# Side-chain replacements in an antibody Fv modelled against a halobacterial ArsR regulator

The target is an ArsR family transcriptional regulator from Halobacteria, possibly a single domain of it. The site centres on a loop and helix running through its middle, flanked by charged and polar surfaces.

Target sequence: MTLSNSDLRDVDRDLLEYLLEGRVTPVYARERMNDEGRREVTSTYLGQRLQRLEEHDHVRNLYETGLYELIDDPREREGD

Starting Fv: VH: EVQLVESGAEVKKPGSSVKVSCKASGGTFRSSFITWVRQAPGQGLEWVGGFTVFRGTANYAQKFQGRVTITADESTSTAYMELTSLTSEDTAVYYCARLDLGGGDTSYPWGQGTLVTVSS VL: DIQLTQSPSSLSASVGDRVTITCQASQDIDGSLNWYQQKPGKAPNLLIYDADRLQTGVPSRFRGSGSGTDFTFTISSLQPEDIATYYCQQEITDPQTFGQGTRLEIK

Structure prediction before any mutation:
Amino acid sequence: MTLSNSDLRDVDRDLLEYLLEGRVTPVYARERMNDEGRREVTSTYLGQRLQRLEEHDHVRNLYETGLYELIDDPREREGD
Amino acid sequence: EVQLVESGAEVKKPGSSVKVSCKASGGTFRSSFITWVRQAPGQGLEWVGGFTVFRGTANYAQKFQGRVTITADESTSTAYMELTSLTSEDTAVYYCARLDLGGGDTSYPWGQGTLVTVSS
Amino acid sequence: DIQLTQSPSSLSASVGDRVTITCQASQDIDGSLNWYQQKPGKAPNLLIYDADRLQTGVPSRFRGSGSGTDFTFTISSLQPEDIATYYCQQEITDPQTFGQGTRLEIK
């Protein structure tokens, strides 16, 4: 089952923005958030959020390496 | 399924060092985050530090900075925590825990714990 | 550093009682809060992650809720095997931190 926009945390939205640009690892996302002055979070937490997105078919973990690619952005609504 | 097995209990003298190992099986070790947590007898849980395997970098609690080194060996799927300048206050069970980003549903496995006793 | 404060530190209840433990974070941790059960001589066992997600194989009498800074862990009907110490944990930022623990006993 896919996530709705209301199921997302603020960090998920940041991850999704990076995923729209290209493929993402937890470490890359952490470095981006740090450089952009966003909330300081761990790579571990970001990995957990990416794994949750994967569990709901929004991203995939390429070759199970921790490199994620966007499949379906949960922020998009039907009928918009 | 991911499993973590730690090295055996150690008895150490004050001023010496200990190196605890944590061997992982299952999943993709390179995509792992390894956490070390300790628990003194009758006390709560205390984070020692963590290690991002694919970046090869560690982060330590301030209390342990300068005394702890956390590393990993990808060829053996083993993480290590070395603590130096031991005192009796370092007597604790040392746990490793792992999040495997490549294995699907992760249960946050913990090792069985390694008792380190520091006494004269 | 993010401090987690659990309440109560210890608690005694009867089989069948509803048990509630709280965890308060010193800063907003989103929903990044885990609950662990630890029995004597054993490693901590994850019960609940992301504040309200039940780990696979954990009985449904265990529940979590909350977001931001205030989190609650509930056992809907206490069983004899639930005697343990319970810890909350955050890992949203380093250093990871744990609550001081809540020791739960059966009357």
């Amino acid at each position: 089952m896919t996530l709705s926009n209301s199921d997302l945390r603020d960090v998920d939205r940041d991850l999704l923005e990076y995923l729209l640009e290209g493929r993402v690892t937890p470490v890359y996302a952490r470095e981006r958030m740090n450089d952009e002055g966003r909330r300081e979070v761990t790579s571990t937490y970001l990995g957990q959020r990416l794994q949750r997105l994967e569990e709901h078919d929004h991203v995939r973990n390429l070759y199970e390496t921790g490199l994620y690619e966007l499949i379906d952005d949960p922020r998009e609504r039907e009928g918009d | 399924e991911v499993q973590l097995v730690e090295s055996g209990a150690e008895v150490k003298k004050p001023g010496s060092s200990v190196k605890v190992s944590c061997k992982a099986s299952g999943g993709t070790f390179r995509s792992s985050f390894i956490t070390w947590v300790r628990q003194a007898p009758g006390q709560g849980l205390e984070w020692v530090g963590g290690f991002t395997v694919f970046r090869g970098t560690a982060n330590y609690a301030q209390k342990f900075q300068g005394r702890v080194t956390i590393t990993a060996d990808e060829s053996t799927s083993t993480a290590y925590m070395e603590l130096t300048s031991l005192t009796s206050e370092d007597t604790a069970v040392y746990y490793c825990a792992r999040l495997d980003l490549g294995g699907g549903d992760t249960s946050y496995p913990w090792g069985q714990g390694t008792l380190v006793t520091v006494s004269s | 550093d993010i401090q987690l404060t659990q309440s109560p530190s210890s608690l005694s209840a009867s089989v069948g009682d509803r048990v509630t433990i709280t965890c308060q974070a010193s800063q907003d941790i989103d929903g990044s809060l885990n609950w662990y059960q630890q029995k004597p001589g054993k490693a901590p066992n994850l019960l609940i992650y992301d504040a309200d997600r039940l780990q696979t194989g954990v009985p449904s009498r265990f529940r979590g809720s909350g977001s931001g800074t205030d989190f609650t862990f509930t056992i809907s009907s206490l069983q004899p095997e639930d005697i343990a110490t319970y810890y909350c944990q955050q890992e949203i930022t380093d250093p990871q931190t744990f609550g001081q623990g809540t020791r739960l006993e059966i009357k």

Binder residues are tagged HC (heavy chain) or LC (light chain), and untagged residues belong to the target. Numbering is sequential along each chain. All structures and binding outcomes here are computed, not measured. Each variant is compared with the working design, the best so far, which is initially the starting Fv.

## The loops around Thr42 and Tyr45

One would expect the LC Thr93→Asp + LC Asp94→Ile variant to bind more weakly than the working design. In CDR-L3, LC Thr93 grazes Glu40, Val41 and Thr42, while LC Asp94 rests against Thr42. The variant has no reliable pose, though a new carboxylate near Glu40 is a plausible liability.

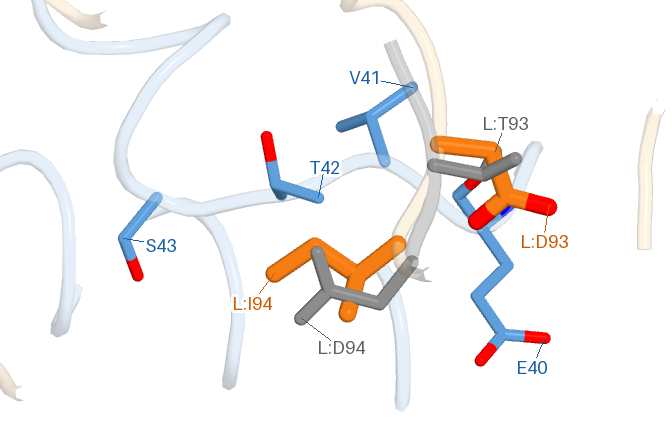
LC Thr93→Asp + LC Asp94→Ile overlaid on the earlier pose near Glu40 to Ser43, with old side chains gray, new ones orange and target residues blue. In every panel, a dashed line is a polar contact in that particular model; the discussion ignores those that don't recur across predictions.

With HC Ser31→Asn + HC Phe33→Val + HC Gly102→Lys, the prediction is looser binding. HC Phe33 in CDR-H1 lies against Pro26, Ser43 and Thr44, and the other two positions skim the region around Glu64. Valine offers less packing surface, but without a dependable model the cause remains open.

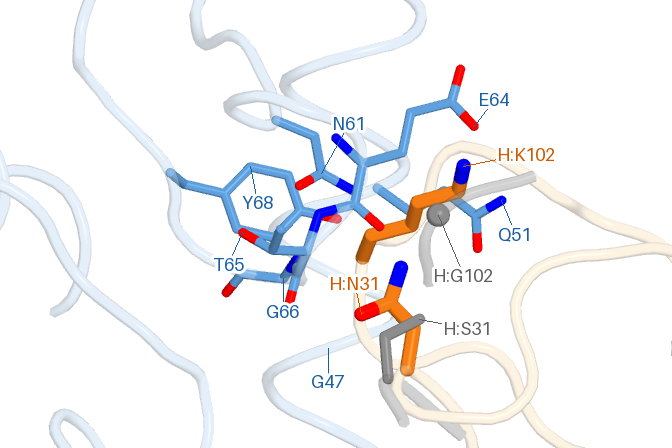
HC Gly102→Lys + HC Ser31→Asn overlaid on the earlier pose near Asn61, Glu64 and Tyr68.

HC Phe54→Tyr + HC Tyr108→Trp + LC Asp30→Leu is predicted to disfavor binding. The original residues contact Val27, Gln48, and Arg9 with Tyr45, respectively. The variant cannot be placed with confidence, but leucine could not keep the side-chain hydrogen bond that LC Asp30 can offer Tyr45.

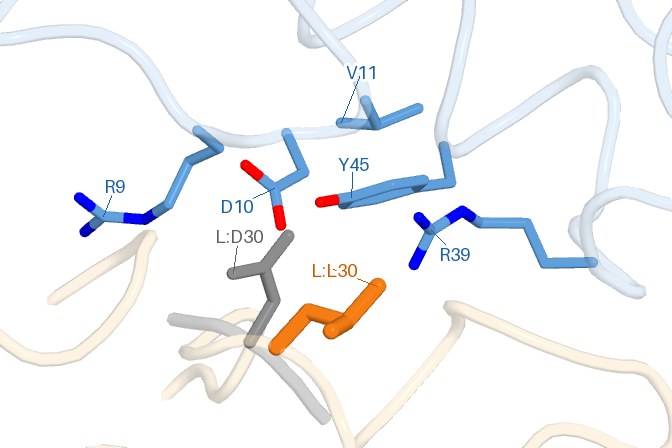
LC Asp30→Leu near Arg9, Asp10 and Tyr45.

For HC Gly104→Ser + LC Asp28→Trp + LC Ile92→Phe, predicted affinity decreases. The original residues make backbone hydrogen bonds to Gln51, Arg39 and Thr42, respectively, and LC Ile92 also nestles against Val41 and Tyr45. No clear pose emerges, perhaps because the aromatic rings crowd this edge.

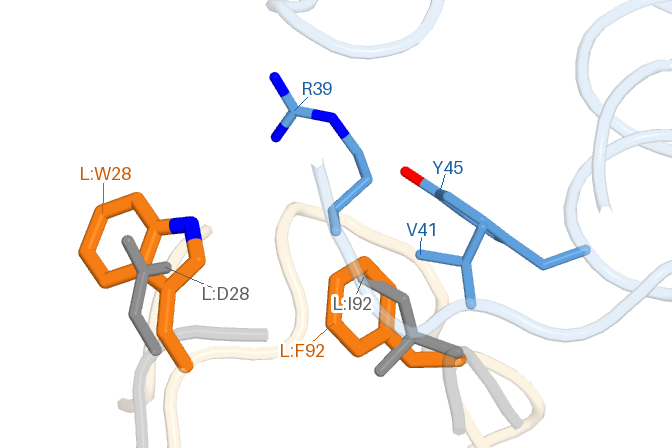
LC Ile92→Phe + LC Asp28→Trp beside Arg39, Val41 and Tyr45.

## CDR-L1, the Arg9 face and neighboring loops

The HC Ser31→Asp + LC Ser32→Tyr variant underperforms the working design in predicted binding. HC Ser31 lies at the fringe of Glu64, and LC Ser32 sits against Tyr45. Charge repulsion at the former or crowding at the latter could explain why the pose becomes uncertain.

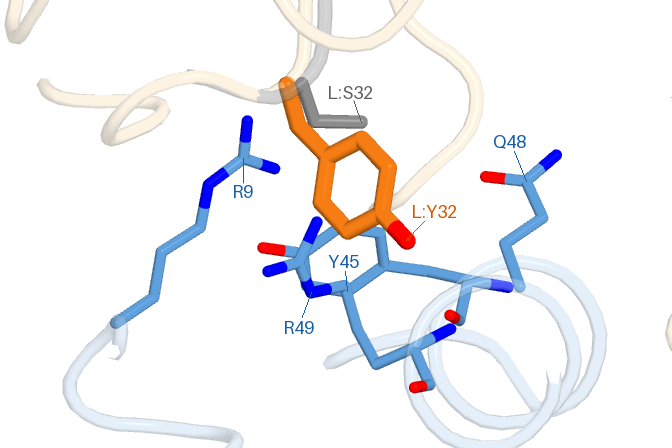
LC Ser32→Tyr overlaid on the earlier pose near Arg9, Tyr45, Gln48 and Arg49.

The LC Gly31→Tyr + LC Asp94→Ser variant is expected to bind more weakly. The backbone of LC Gly31 hydrogen-bonds to Arg9, a close approach that a large side chain might obstruct. The Thr42 contact of LC Asp94 is also at stake, and no trustworthy pose separates these possibilities.

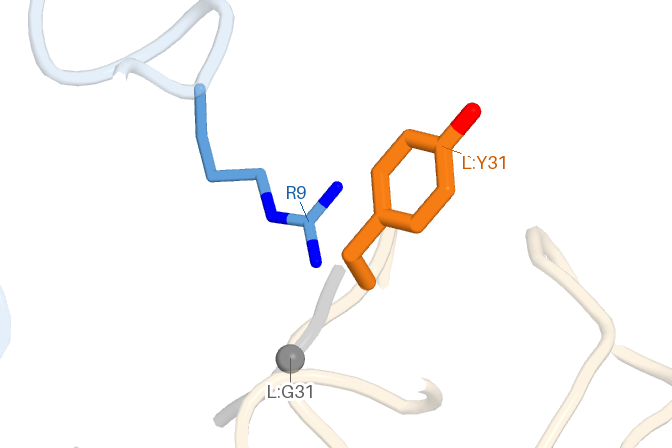
LC Gly31→Tyr beside Arg9.

Introducing HC Phe33→Tyr + LC Ile29→Val + LC Ser32→Gln gives looser predicted binding and an unresolved pose. The first two changes are conservative, and LC Ile29 only brushes Arg39. Glutamine again enlarges the residue facing Tyr45, although its effect is not isolated.

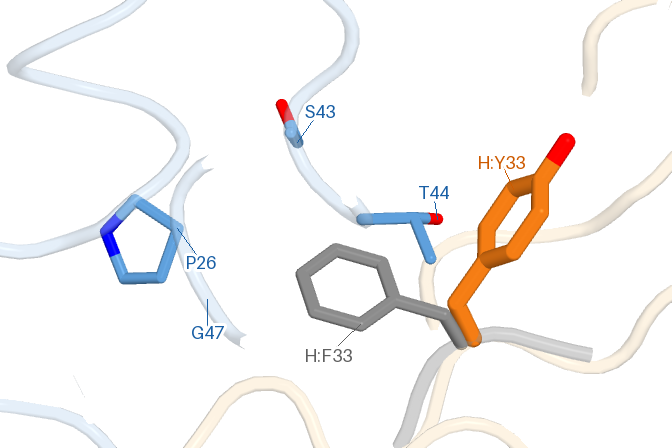
HC Phe33→Tyr overlaid on the earlier pose near Pro26, Ser43, Thr44 and Gly47.

HC Gly102→Leu + LC Gly31→Glu + LC Arg53→Tyr disfavors modelled binding and yields no settled pose. HC Gly102 has little contact to lose. However, LC Gly31 again gains a side chain beside Arg9, and CDR-L2 gives up the salt bridge from LC Arg53 to Glu55, along with possible repulsion from Arg52.

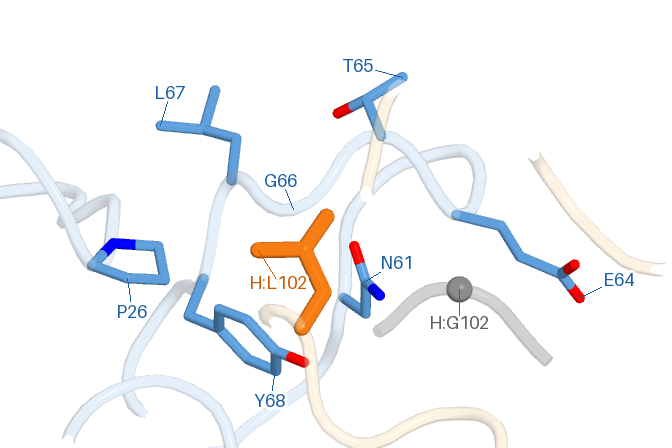
HC Gly102→Leu overlaid on the earlier pose near Pro26, Asn61 and Glu64 to Tyr68.

With HC Thr106→Gly + LC Asp28→Ser + LC Ser32→Thr, computed affinity falls. The original residues lightly touch Gln51, bond through the backbone to Arg39, and lean on Tyr45, respectively. The variant's placement is doubtful, and these contacts do not explain why such modest changes lose.

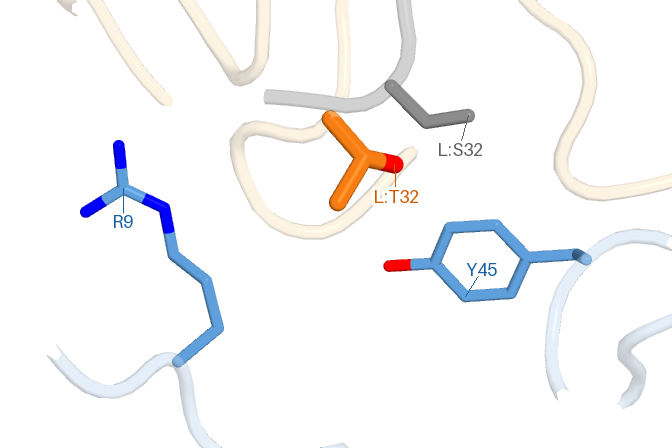
LC Ser32→Thr between Arg9 and Tyr45.

The HC Ser31→Arg + LC Gly31→Leu variant trails the working design in predicted binding. Arginine could in principle complement Glu64, but no credible pose shows this. Every variant that fills LC position 31 loses, suggesting that the approach to Arg9 needs glycine.

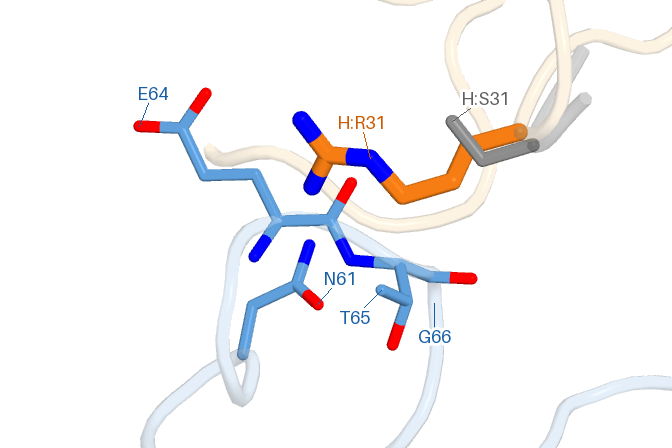
HC Ser31→Arg overlaid on the earlier pose near Asn61, Glu64, Thr65 and Gly66.

One would expect LC Ile29→Trp + LC Asp50→Trp to weaken binding. LC Ile29 is peripheral, but LC Asp50 in CDR-L2 forms salt bridges with Arg9 and Arg49. Tryptophan cannot supply that charge, which may be why the complex is no longer well defined.

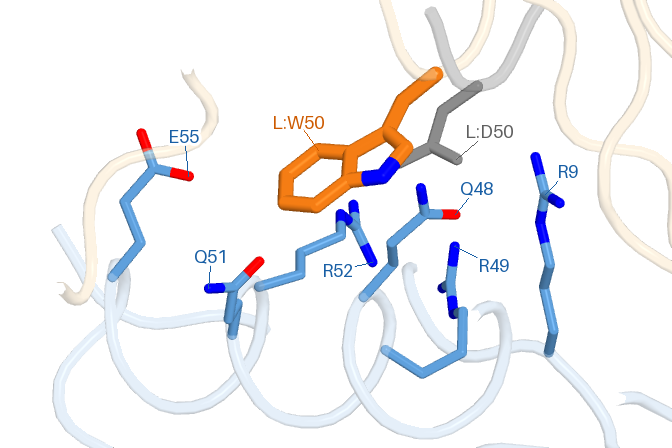
LC Asp50→Trp among Arg9, Gln48, Arg49 and Arg52.

## CDR-H3 and the adjoining light-chain contacts

If we introduce HC Leu99→His + LC Ser32→Gly, the model gives tighter binding, and this becomes the working design. HC position 99 trades Gln48 for packing against Thr44, while LC Gly32 only skims Arg9 and Tyr45. HC Leu101 moves from Gly47 to Ser43, HC Gly102 gains backbone hydrogen bonds to Asn61 and Gly66, and HC Phe33 leaves Pro26 and Ser43. A polar ring and the removal of a side chain may together let CDR-H3 reseat, but neither replacement can be credited alone.

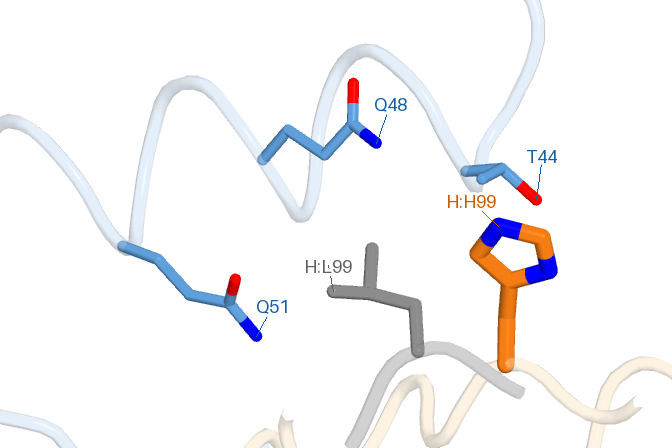
HC Leu99→His near Thr44, Gln48 and Gln51.

HC Tyr108→Trp + LC Asn34→Asp + LC Ile92→Val is predicted to disfavor binding. Tryptophan packs against Gln48, which HC Tyr108 now only grazes, and LC position 34 stays marginal. LC Val92 keeps the Thr42 backbone bond and the Tyr45 contact but loses Val41, while LC Asp28 releases Arg39. The shorter side chain plausibly underfills this patch.

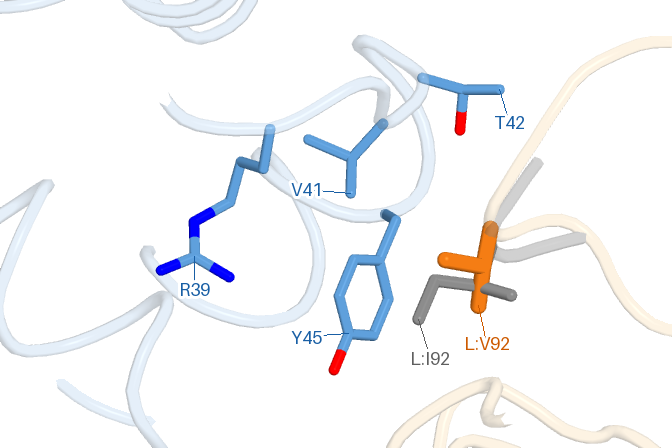
LC Ile92→Val beside Arg39, Val41, Thr42 and Tyr45.

For HC His99→Lys + HC Tyr108→Pro, predicted affinity drops sharply and no convincing pose remains. A flexible cation replaces the ring on Thr44, and proline replaces the tyrosine near Gln48 and Gln51. Either could disturb the base of CDR-H3.

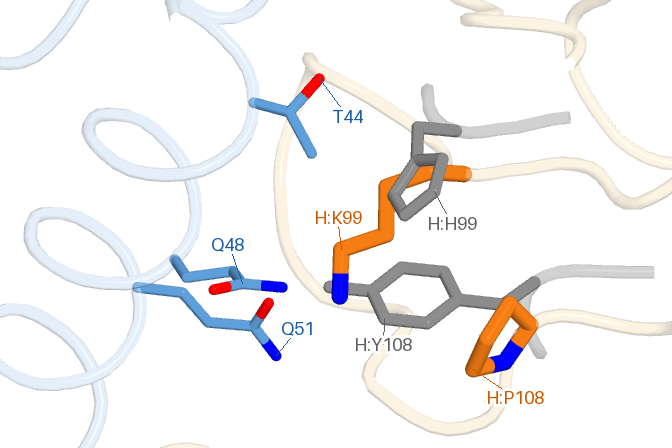
HC His99→Lys + HC Tyr108→Pro near Thr44, Gln48 and Gln51.

The HC Asp100→Arg + HC Tyr108→Arg + LC Asp50→Arg variant falls far below the working design in predicted binding. The heavy-chain positions make only light contacts near Gln51, whereas LC Asp50 pairs with Arg9 and Arg49. The pose is undetermined, but reversing that charge probably turns attraction into repulsion.

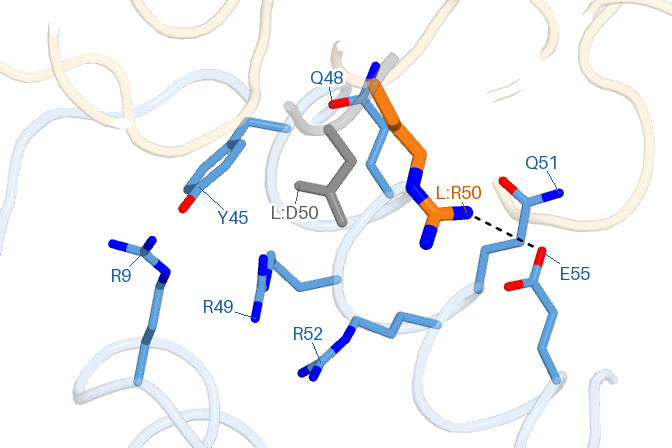
LC Asp50→Arg among Arg9, Arg49, Arg52 and Glu55.

The HC Gly103→Glu + LC Asp94→Val variant is expected to bind much more weakly, with no reliable placement. HC Gly103 brushes Gln51, Asn61 and Tyr68, and LC Asp94 now scarcely reaches Thr42. Such faint contacts do not explain so large a loss, though the CDR-H3 turn may need glycine's flexibility.

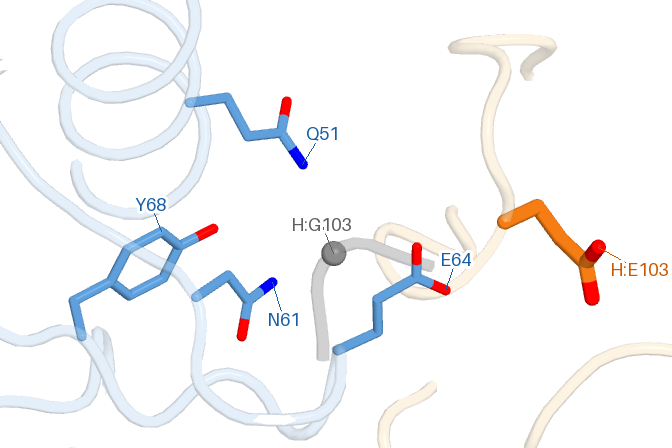
HC Gly103→Glu overlaid on the earlier pose near Gln51, Asn61, Glu64 and Tyr68.

Introducing HC Gly102→Leu + HC Gly104→Arg + HC Thr106→Asn gives tighter predicted binding, and all three are carried forward. HC Arg104 lies along Glu64, Thr65 and Gly66, where glycine had only touched Glu64, and the amide of HC Asn106 hydrogen-bonds to Gln51. New backbone bonds link HC Gly103 to Gln51 and Tyr68, and LC Gly31 to Tyr45. These gains apparently outweigh the lost backbone bonds of HC position 102 and the lost packing of HC Arg55 on Val27. HC Leu102 makes only slight contacts and also appeared in a losing variant, so its own value is unclear.

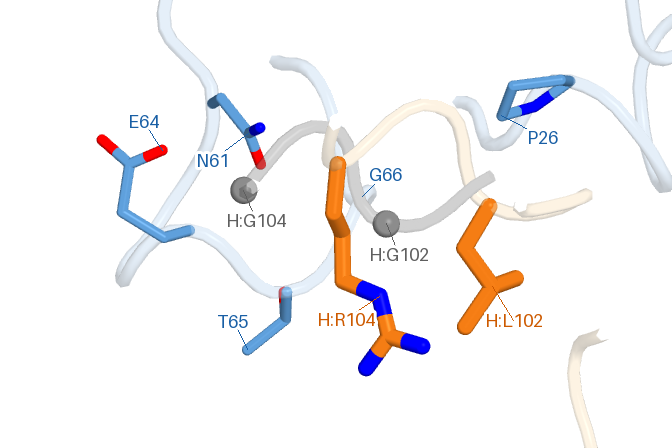
HC Gly102→Leu + HC Gly104→Arg near Pro26, Asn61, Glu64, Thr65 and Gly66.

HC Phe33→Glu + LC Ile92→Leu favors modelled binding and is retained. HC Phe33 no longer has a steady target contact, and glutamate just reaches Thr44. LC Leu92 preserves the Val41 and Tyr45 packing and the Thr42 backbone bond. LC Thr93 gains a hydrogen bond to the Glu40 backbone, but LC Asp28 nears the like-charged Asp10, and LC Asp52 and LC Arg53 lose their salt bridge and packing, respectively, with Arg52. This mixed exchange does not clearly explain the gain.

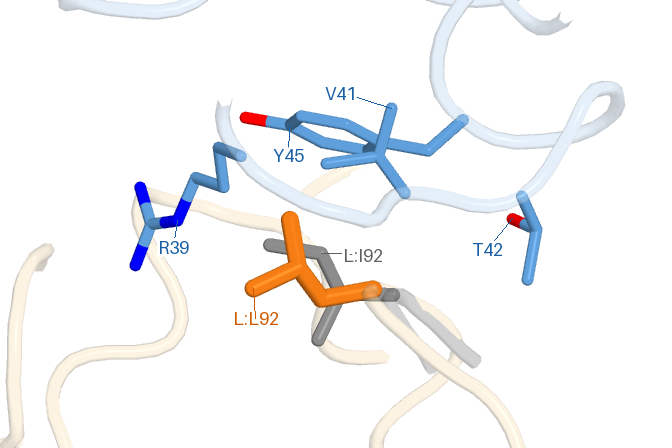
LC Ile92→Leu beside Arg39, Val41, Thr42 and Tyr45.

## The complete interface

The best design combines HC Phe33→Glu + HC Leu99→His + HC Gly102→Leu + HC Gly104→Arg + HC Thr106→Asn + LC Ser32→Gly + LC Ile92→Leu. Its predicted binding is far better than that of the starting Fv, with moderate confidence in the interface.

Final Fv: VH: EVQLVESGAEVKKPGSSVKVSCKASGGTFRSSEITWVRQAPGQGLEWVGGFTVFRGTANYAQKFQGRVTITADESTSTAYMELTSLTSEDTAVYYCARHDLLGRDNSYPWGQGTLVTVSS VL: DIQLTQSPSSLSASVGDRVTITCQASQDIDGGLNWYQQKPGKAPNLLIYDADRLQTGVPSRFRGSGSGTDFTFTISSLQPEDIATYYCQQELTDPQTFGQGTRLEIK

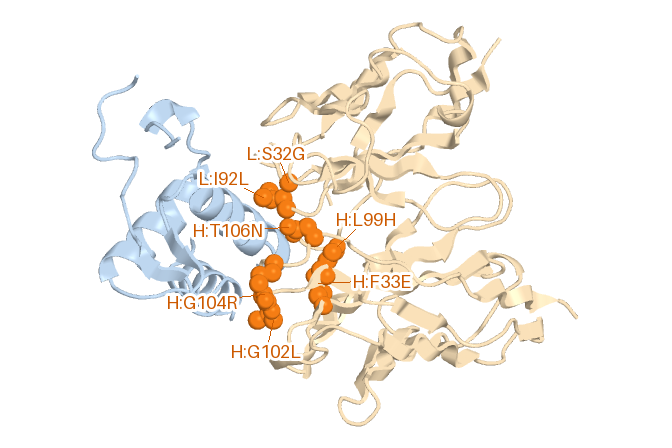
The final complex, with the target pale blue, the binder pale orange and side chains that differ from the start as orange spheres.

The predictions favor complementary charges around the site: LC Asp50 for Arg9 and Arg49, LC Asp28 for Arg39, LC Arg53 for Glu55, HC Arg55 for Glu31, and HC Arg104 for Glu64. At the centre they favor residues that combine packing with polarity, with HC His99 on Thr44, HC Tyr108 and HC Asn106 bonding to Gln48 and Gln51, and LC Asp30 bonding to Tyr45. Hydrophobic contact comes from HC Phe54 on Val27, HC Leu101 on Ser43, and an aliphatic LC residue 92 long enough to span Val41 and Tyr45. The backbones of LC Glu91 and LC Leu92 hold Thr42.

They also favor glycine at LC positions 31 and 32 and HC position 103, where the loops approach the target. The changes to avoid are added bulk at those positions, loss or reversal of the LC Asp50 charge, and replacement of HC Tyr108 or LC Asp94. Because every variant combines replacements, each of these preferences is an inference.